The target is an oxidoreductase C-terminal domain-containing protein from Streptomyces, possibly represented here by a single domain.

Target sequence: MPGNTLTLRGTSGGGDGWSVCRLRGDRLTAVLAVDRPRDLAQARRLITAATPVDPGRIADPDAPLKTAARAAVGEAVGAV

Starting nanobody, numbered sequentially rather than by an antibody scheme: QVQLQESGGGSVQAGGSLRLSCVASGSTSNIFPIDWYRQAPGKQRELVAGIANRVTTYYGDFVKGRFTISRDNAKNTVYLQMDSLKPEDTAVYYCAALKRVTPTTLREYWGHGTQVTVSS

A model of the two together, with the target as the first chain:
């Protein structure tokens, strides 16, 4: 069992979709998504690019998962 | 704190069927979900099936309707019915459970695995 963090997004007892994100430090390393296709797609990009993430942001199910990226989304808003 | 014990593995001819069982014991409150994974020699461990909230099921793409996951809540047991087995299904099958420890944090527990061998 790695010392990684497993974070649940969404409601564990409901039918509204959920995802589980595996983090090692500030990197997302795996995702399991059920009825959350945006979480799946965004997590795949973060994992592939090894993008640093804010772990607290990962835990907020009401925020798009891509907003957890420290550089990519916020930098795109005012950058070149 | 959570112990998982797989059973039901064995050898079967291609086209045959097996039913795996995973019994959870110990501090089983707040378990969500219970999954089956498999690992063949030289390959990465891959999701086979999972069940959450007693009714929500999901499957790995390779399953293609051949496997069915179910749960008996009275026995804390999850079953994997495997039909139309192929030699490429040969692997060690592991049961895994996620237990909620805070509203957003989970802890994972794994069984020791049960061997499934499918011969031509």
């Amino acid at each position: 069992m790695p010392g990684n963090t497993l974070t649940l997004r969404g409601t564990s007892g409901g039918g509204d979709g959920w995802s589980v994100c595996r983090l090692r430090g500030d990197r997302l390393t795996a995702v399991l998504a059920v009825d959350r296709p945006r979480d799946l797609a965004q997590a795949r990009r973060l994992i592939t690019a090894a993008t640093p993430v804010d772990p607290g942001r990962i835990a907020d199910p009401d925020a798009p998962l891509k907003t957890a990226a420290r550089a990519a989304v916020g930098e795109a808003v005012g950058a070149v | 704190q959570v112990q998982l014990q797989e059973s039901g593995g064995g050898s079967v001819q291609a086209g045959g069927s097996l039913r795996l069982s995973c019994v959870a014991s110990g501090s089983t409150s707040n378990i969500f979900p219970i999954d089956w994974y498999r690992q063949a020699p030289g390959k990465q461990r891959e999701l086979v099936a999972g069940i959450a909230n007693r009714v929500t099921t999901y499957y790995g793409d390779f399953v293609k309707g051949r496997f069915t996951i179910s749960r008996d809540n009275a026995k804390n047991t999850v079953y994997l019915q495997m039909d139309s087995l192929k030699p490429e299904d040969t692997a060690v099958y592991y049961c895994a459970a996620l237990k909620r420890v805070t509203p957003t944090t989970l802890r994972e527990y794994w069984g020791h695995g049960t061997q499934v061998t499918v011969s031509s």

All structures and binding effects described here were predicted by computation, and none was measured in a laboratory.

The first round tried T104L in the binder's CDR3, and predicted affinity fell sharply. T104 had formed a backbone-to-backbone hydrogen bond with the target's strand residue L8 and rested against its helical residue A59. With leucine, the complex could not be modelled reliably. Leucine has the same backbone groups, so the side chain was the likelier cause: threonine is compact and suits an extended chain, while the longer leucine may have been crowded near A59. The starting sequence remained the working design.

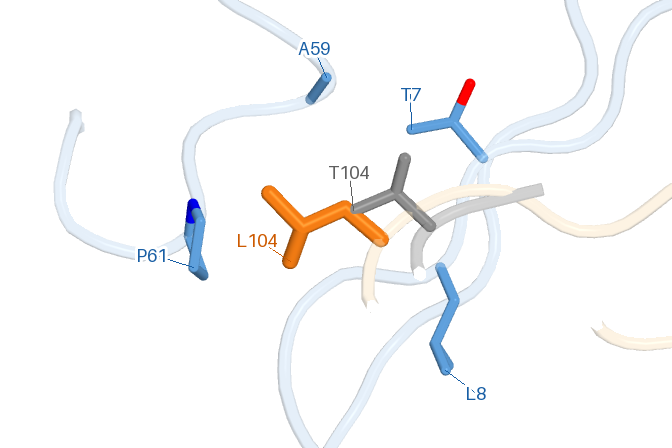
T104L is shown near target residues T7, L8, A59 and P61, with the old side chain in gray, the new one in orange and the target's residues in blue. Here and below, any dashes link polar atoms that lie close in one sampled model; the text follows the consensus of the predictions, so the two can differ.

Next came F32W in CDR1, which the calculation strongly disfavored. The binder's F32 had lain against the target's loop residue S12 and strand residue W18, and the variant had no dependable binding position. Tryptophan preserves aromatic character, but its wider double ring may not have fitted the space that phenylalanine occupied.

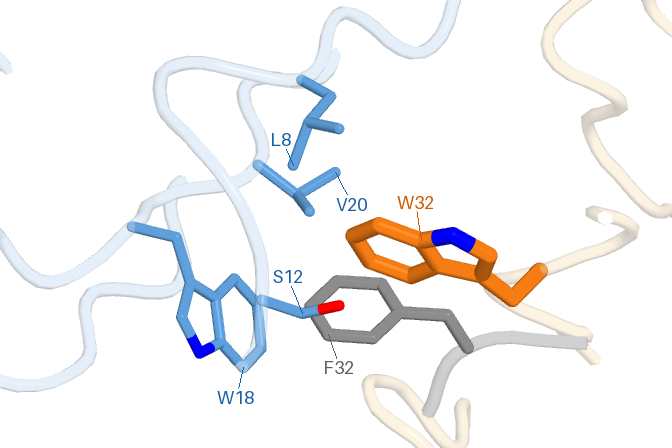
F32W is shown with target residues L8, S12, W18 and V20.

With F32S, the nanobody was predicted to bind much more weakly. Its placement on the target was again uncertain. Serine is small and polar, and probably left bare the surface of the target's W18 that the ring had covered. Together, the two replacements suggested that position 32 needed a fairly close match in size and shape, and F32 stayed.

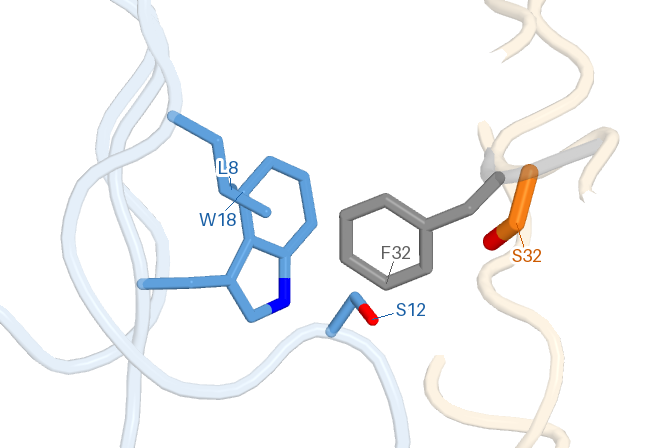
F32S, laid onto the earlier design's pose, is shown with target residues L8, S12 and W18.

A52D, in CDR2, raised predicted affinity. Alanine had only grazed the target's W18, whereas aspartate formed a hydrogen bond with it. Although largely hydrophobic, tryptophan carries a ring NH that can donate to a carboxylate, a plausible basis for the gain. The binder's neighboring residues also adjusted: N53 exchanged its hydrogen bond to the backbone of target S12 for one to that residue's side chain, and R54 settled against target G13. This variant became the working design.

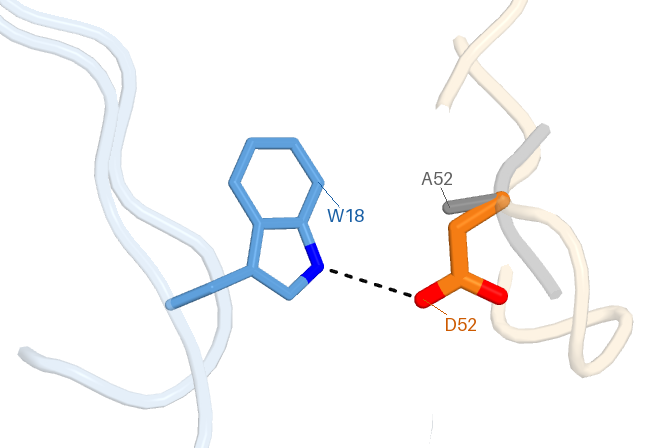
A52D is shown beside the target's W18.

The following round tested R107D in CDR3 and left predicted affinity about the same. Both arginine and aspartate merely brushed the target's L6, although the adjacent binder residue L106 gained contact with it. Tolerance of a full charge reversal suggested that side chain 107 contributed little to the interface. The replacement was not adopted in this round.

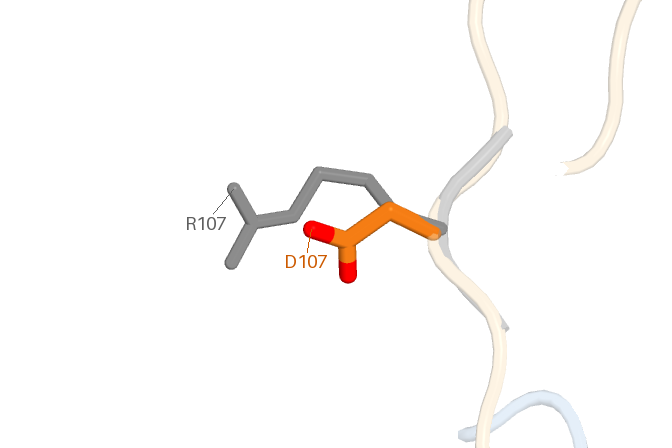
R107D is shown with no target residue close enough to be drawn.

F32S was then tried on the design carrying D52, and it was expected to hurt binding badly. In this background, F32 touched the target's L8 as well as S12 and W18. With serine, no reliable arrangement of the complex emerged, so the hydrogen bond gained in CDR2 apparently could not make up for the missing ring.

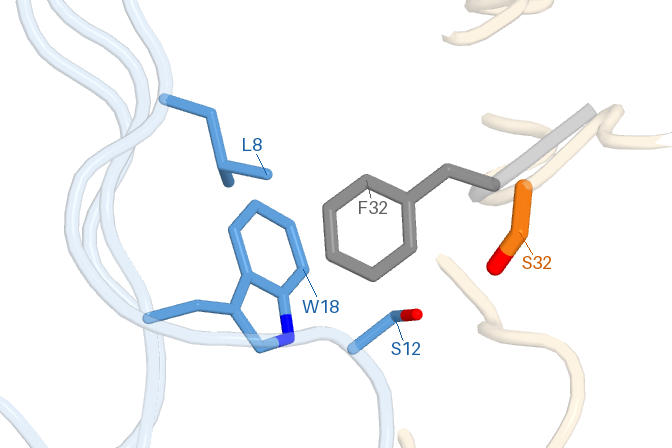
F32S, placed on the pose of the design carrying D52, is shown with target residues L8, S12 and W18.

Predicted affinity dropped steeply with D52L. The binder's aspartate had been hydrogen-bonded to the target's W18, and the leucine variant could not be placed with confidence. Leucine branches at the same point as aspartate but offers methyl groups in place of oxygens. Since even alanine had supported a modelled complex, the missing bond was probably only part of the problem, and added nonpolar bulk beside target S12 may have been the rest. D52 was kept.

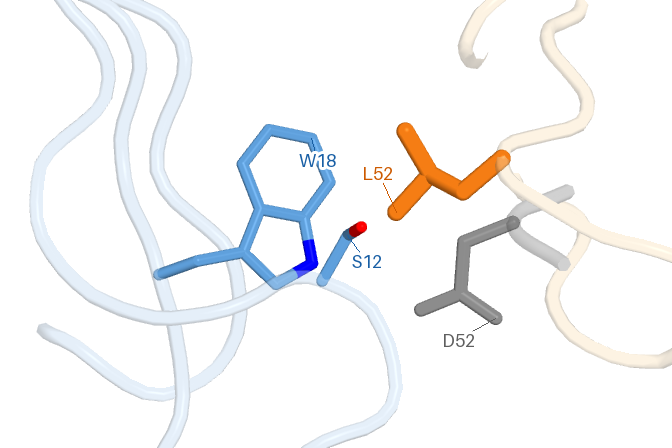
D52L is shown with target residues S12 and W18.

The combination R54S+V55G+R107D was favored by the calculation. In CDR2, R54 had leaned on the target's G13, while the new serine only skimmed S12 and G13. Position 55 had no consistent target contact as either valine or glycine, and position 107 lost its faint contact with target L6.

These contacts did not explain the gain. Glycine may have eased the CDR2 turn, or the lower positive charge may have suited an arginine-rich target. R107D had been neutral alone, which pointed tentatively toward the CDR2 pair, but neither member was tested separately. All three replacements entered the working design.

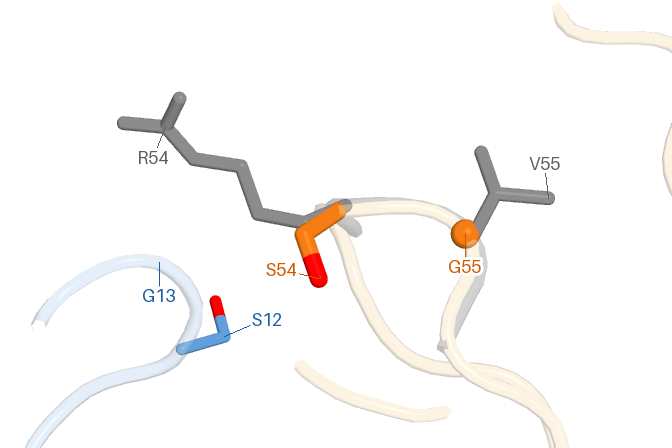
The R54S and V55G replacements are shown with target residues S12 and G13.

R100Y, in CDR3, was predicted to weaken binding greatly. R100 had hydrogen-bonded to the target's S12 in the starting design, but by now it made only a glancing contact with target L8. Even so, the tyrosine variant had no trustworthy docking position. So light a contact could not account for the result. Arginine may have supported the shape of the loop, or its flexible, charged side chain may have been easier to accommodate than a hydrophobic one. It was retained.

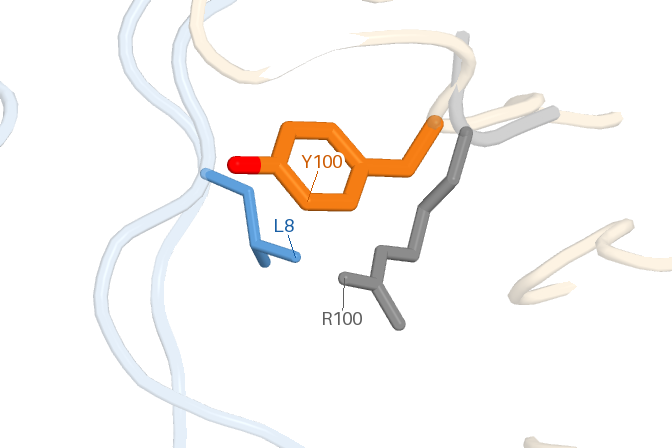
R100Y, laid onto the earlier design's pose, is shown near the target's L8.

The next round combined F32M+R100L+E108Y, and predicted affinity fell far below that of the working design. The binder's F32 had covered target L8, S12 and W18, and R100 had just reached L8. E108, in CDR3, had rested on target L6 and formed a salt bridge with target R22. The variant gave no reliable complex to compare with these contacts.

Methionine lacks phenylalanine's flat ring, leucine lacks arginine's charge, and tyrosine cannot replace glutamate in a salt bridge. Any of these differences could have mattered, so the loss could not be assigned to one position. None was carried forward.

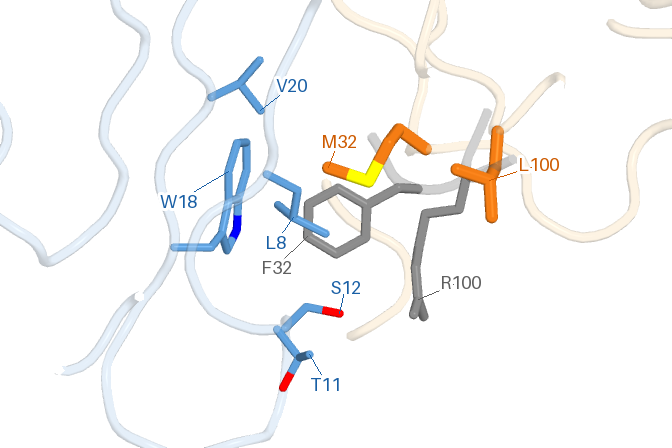
F32M and R100L, laid onto the earlier design's pose, are shown with target residues L8, T11, S12, W18 and V20.

With P33S in CDR1, the nanobody was predicted to bind more tightly. Proline had lain against the target's W18, whereas serine made no persistent target contact, so direct contacts did not explain the improvement. Proline restricts the backbone, and releasing that restriction may have let the binder's neighboring F32 or its CDR2 sit more comfortably. Giving up a contact could evidently accompany a computed gain. S33 joined the working design.

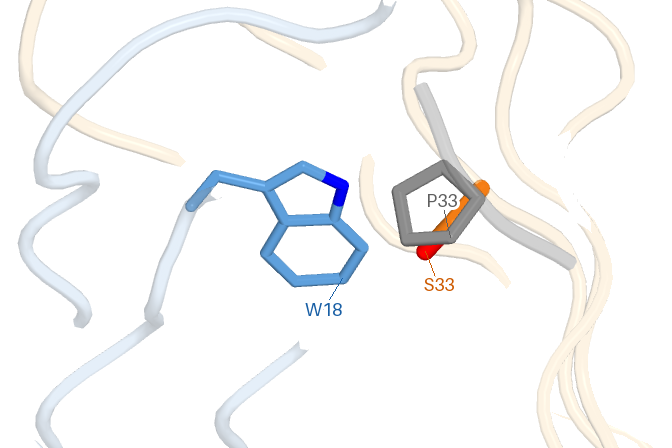
P33S is shown beside the target's W18.

F32R+Y58F+L106I, spanning all three CDRs, was disfavored by the calculation. R32 kept phenylalanine's contacts with target L8, S12 and W18, reached T11, and hydrogen-bonded to the backbone of G10. Its long aliphatic stem may have partly stood in for the ring. In CDR2, F58 touched target L32 in addition to the W18 and V34 that tyrosine had covered. In CDR3, I106 preserved the backbone hydrogen bond with target L6 and the contacts with L6 and L8, but no longer reached V20.

Elsewhere, the binder's S33 and L98 came against target W18, while D52 lost contact with target S12. The new contacts may not have compensated for a poorer hydrophobic fit or the cost of partly burying arginine, but no single replacement could be blamed. The working design was unchanged.

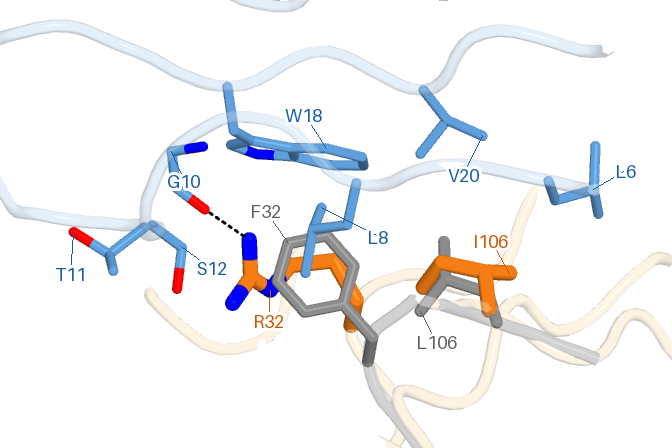
F32R and L106I are shown with target residues L6, L8, G10, T11, S12, W18 and V20.

For D52S+T56P+L106I, the calculation gave a large fall in affinity. S52 still touched the target's W18 but lost aspartate's hydrogen bond to it and the contact with target S12. T56, also in CDR2, had been in slight contact with target V34, and proline made no lasting contact. The binder's N53 lost its hydrogen bond to S12, and S54 lost its close contact with that residue, although S33 gained contact with W18.

This time I106 kept all of leucine's contacts, including target V20. The damage therefore appeared to center on CDR2, where a shorter side chain at 52, a rigid proline at 56, or both may have loosened the hold on the target's loop. The combination was set aside.

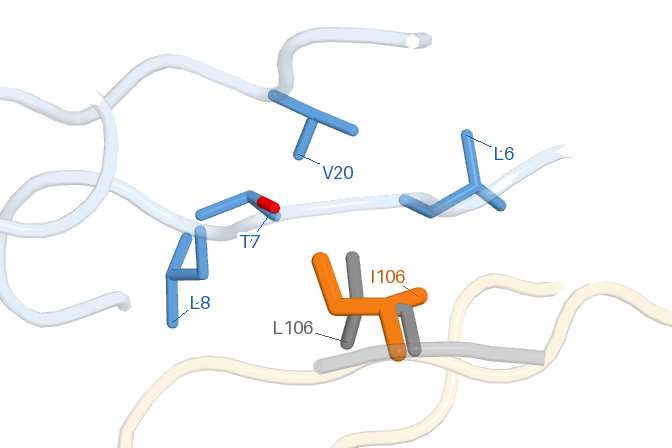
The L106I replacement is shown with target residues L6, T7, L8 and V20.

L106N alone was expected to hurt severely. The binder's leucine had paired its backbone with target L6 while its side chain nestled among L6, L8 and V20. With asparagine, the binding mode became uncertain. The two residues are similar in size, but a polar amide would find few hydrogen-bond partners among those nonpolar side chains. Isoleucine had preserved most or all of these contacts, which supported a need for hydrophobic character here. L106 stayed.

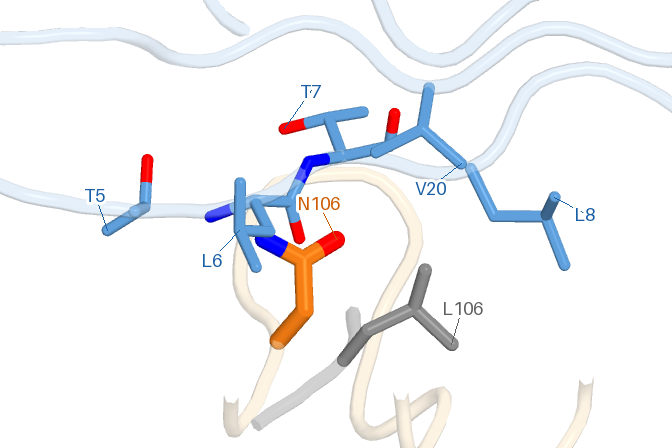
L106N, laid onto the earlier design's pose, is shown with target residues T5, L6, T7, L8 and V20.

Another round tested D52A+S54G+D107R, and predicted affinity fell. Returning to alanine at 52 removed the hydrogen bond to the target's W18 and left only light contact with S12 and W18. G54 scarcely reached target S12, against which serine had sat closely, and position 107 grazed target L6 with either residue. The loss agreed with the earlier benefit of A52D, though the other replacements may have contributed. The working design kept D52, S54 and D107.

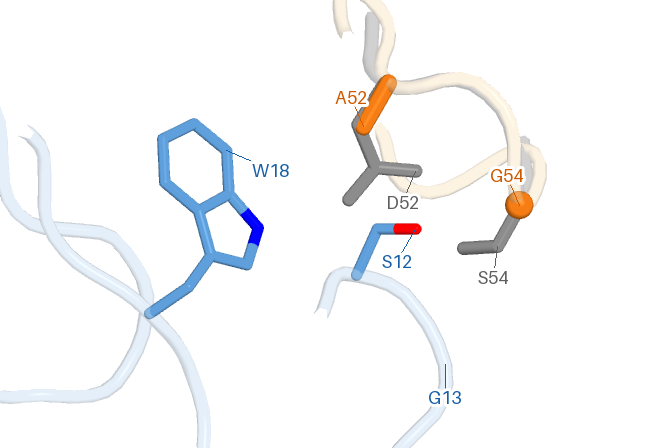
D52A and S54G are shown with target residues S12, G13 and W18.

P103S, in CDR3, made no appreciable difference to predicted affinity. Proline and serine alike were only marginally in contact with the target's L8. Unlike its neighbor T104, this binder position seemed peripheral, and the loop apparently did not depend on proline's rigidity. The replacement was not kept.

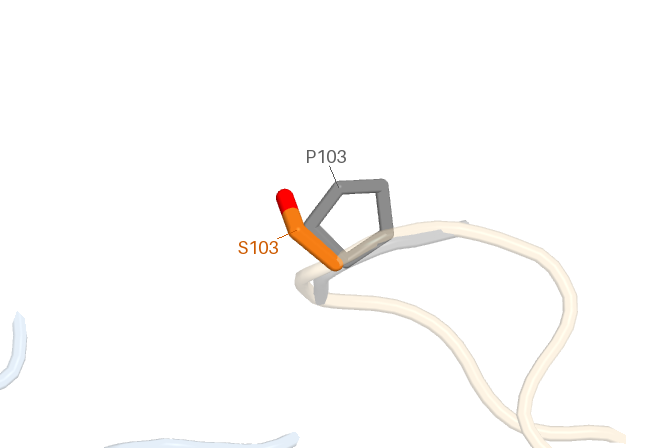
P103S is shown without target residues, since none is close enough to be drawn.

The best design overall carried P33S+A52D+R54S+V55G+R107D. It was predicted to bind far more tightly than the starting nanobody, with a confidently modelled interface.

Final sequence: QVQLQESGGGSVQAGGSLRLSCVASGSTSNIFSIDWYRQAPGKQRELVAGIDNSGTTYYGDFVKGRFTISRDNAKNTVYLQMDSLKPEDTAVYYCAALKRVTPTTLDEYWGHGTQVTVSS

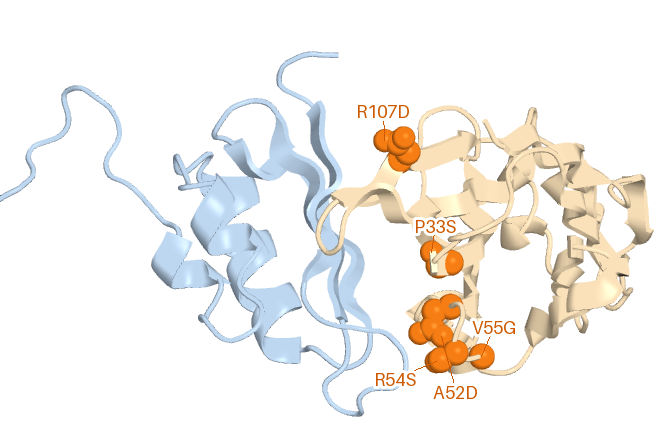
The whole final complex is shown with the target in pale blue, the binder in pale orange and the side chains that differ from the start as orange spheres.

Against this target, the predictions favored a binder that covered the nonpolar strand surface and placed polar groups around it. Phenylalanine at binder position 32 fitted against target L8, S12 and W18, while Y58 covered W18 and V34. In CDR2, aspartate at 52 supplied the favored hydrogen bond to W18, with N53 and a small serine at 54 engaging target S12. In CDR3, a compact threonine at 104 and a hydrophobic leucine at 106 paired through their backbones with target L8 and L6, and the leucine also reached V20. Glutamate at 108 supplied a salt bridge to target R22, although neither it nor Y58 was tested alone.

The calculations also preferred serine to proline at binder position 33, favored glycine at 55 as part of a combination, and tolerated the changes tried at 103 and 107. They argued against tryptophan or serine at 32, leucine at 52 or 104, a polar amide at 106, and tyrosine in place of R100. Extra bulk or extra contacts did not by themselves raise predicted affinity, which appeared to depend more on matching each side chain's shape and polarity to its surroundings.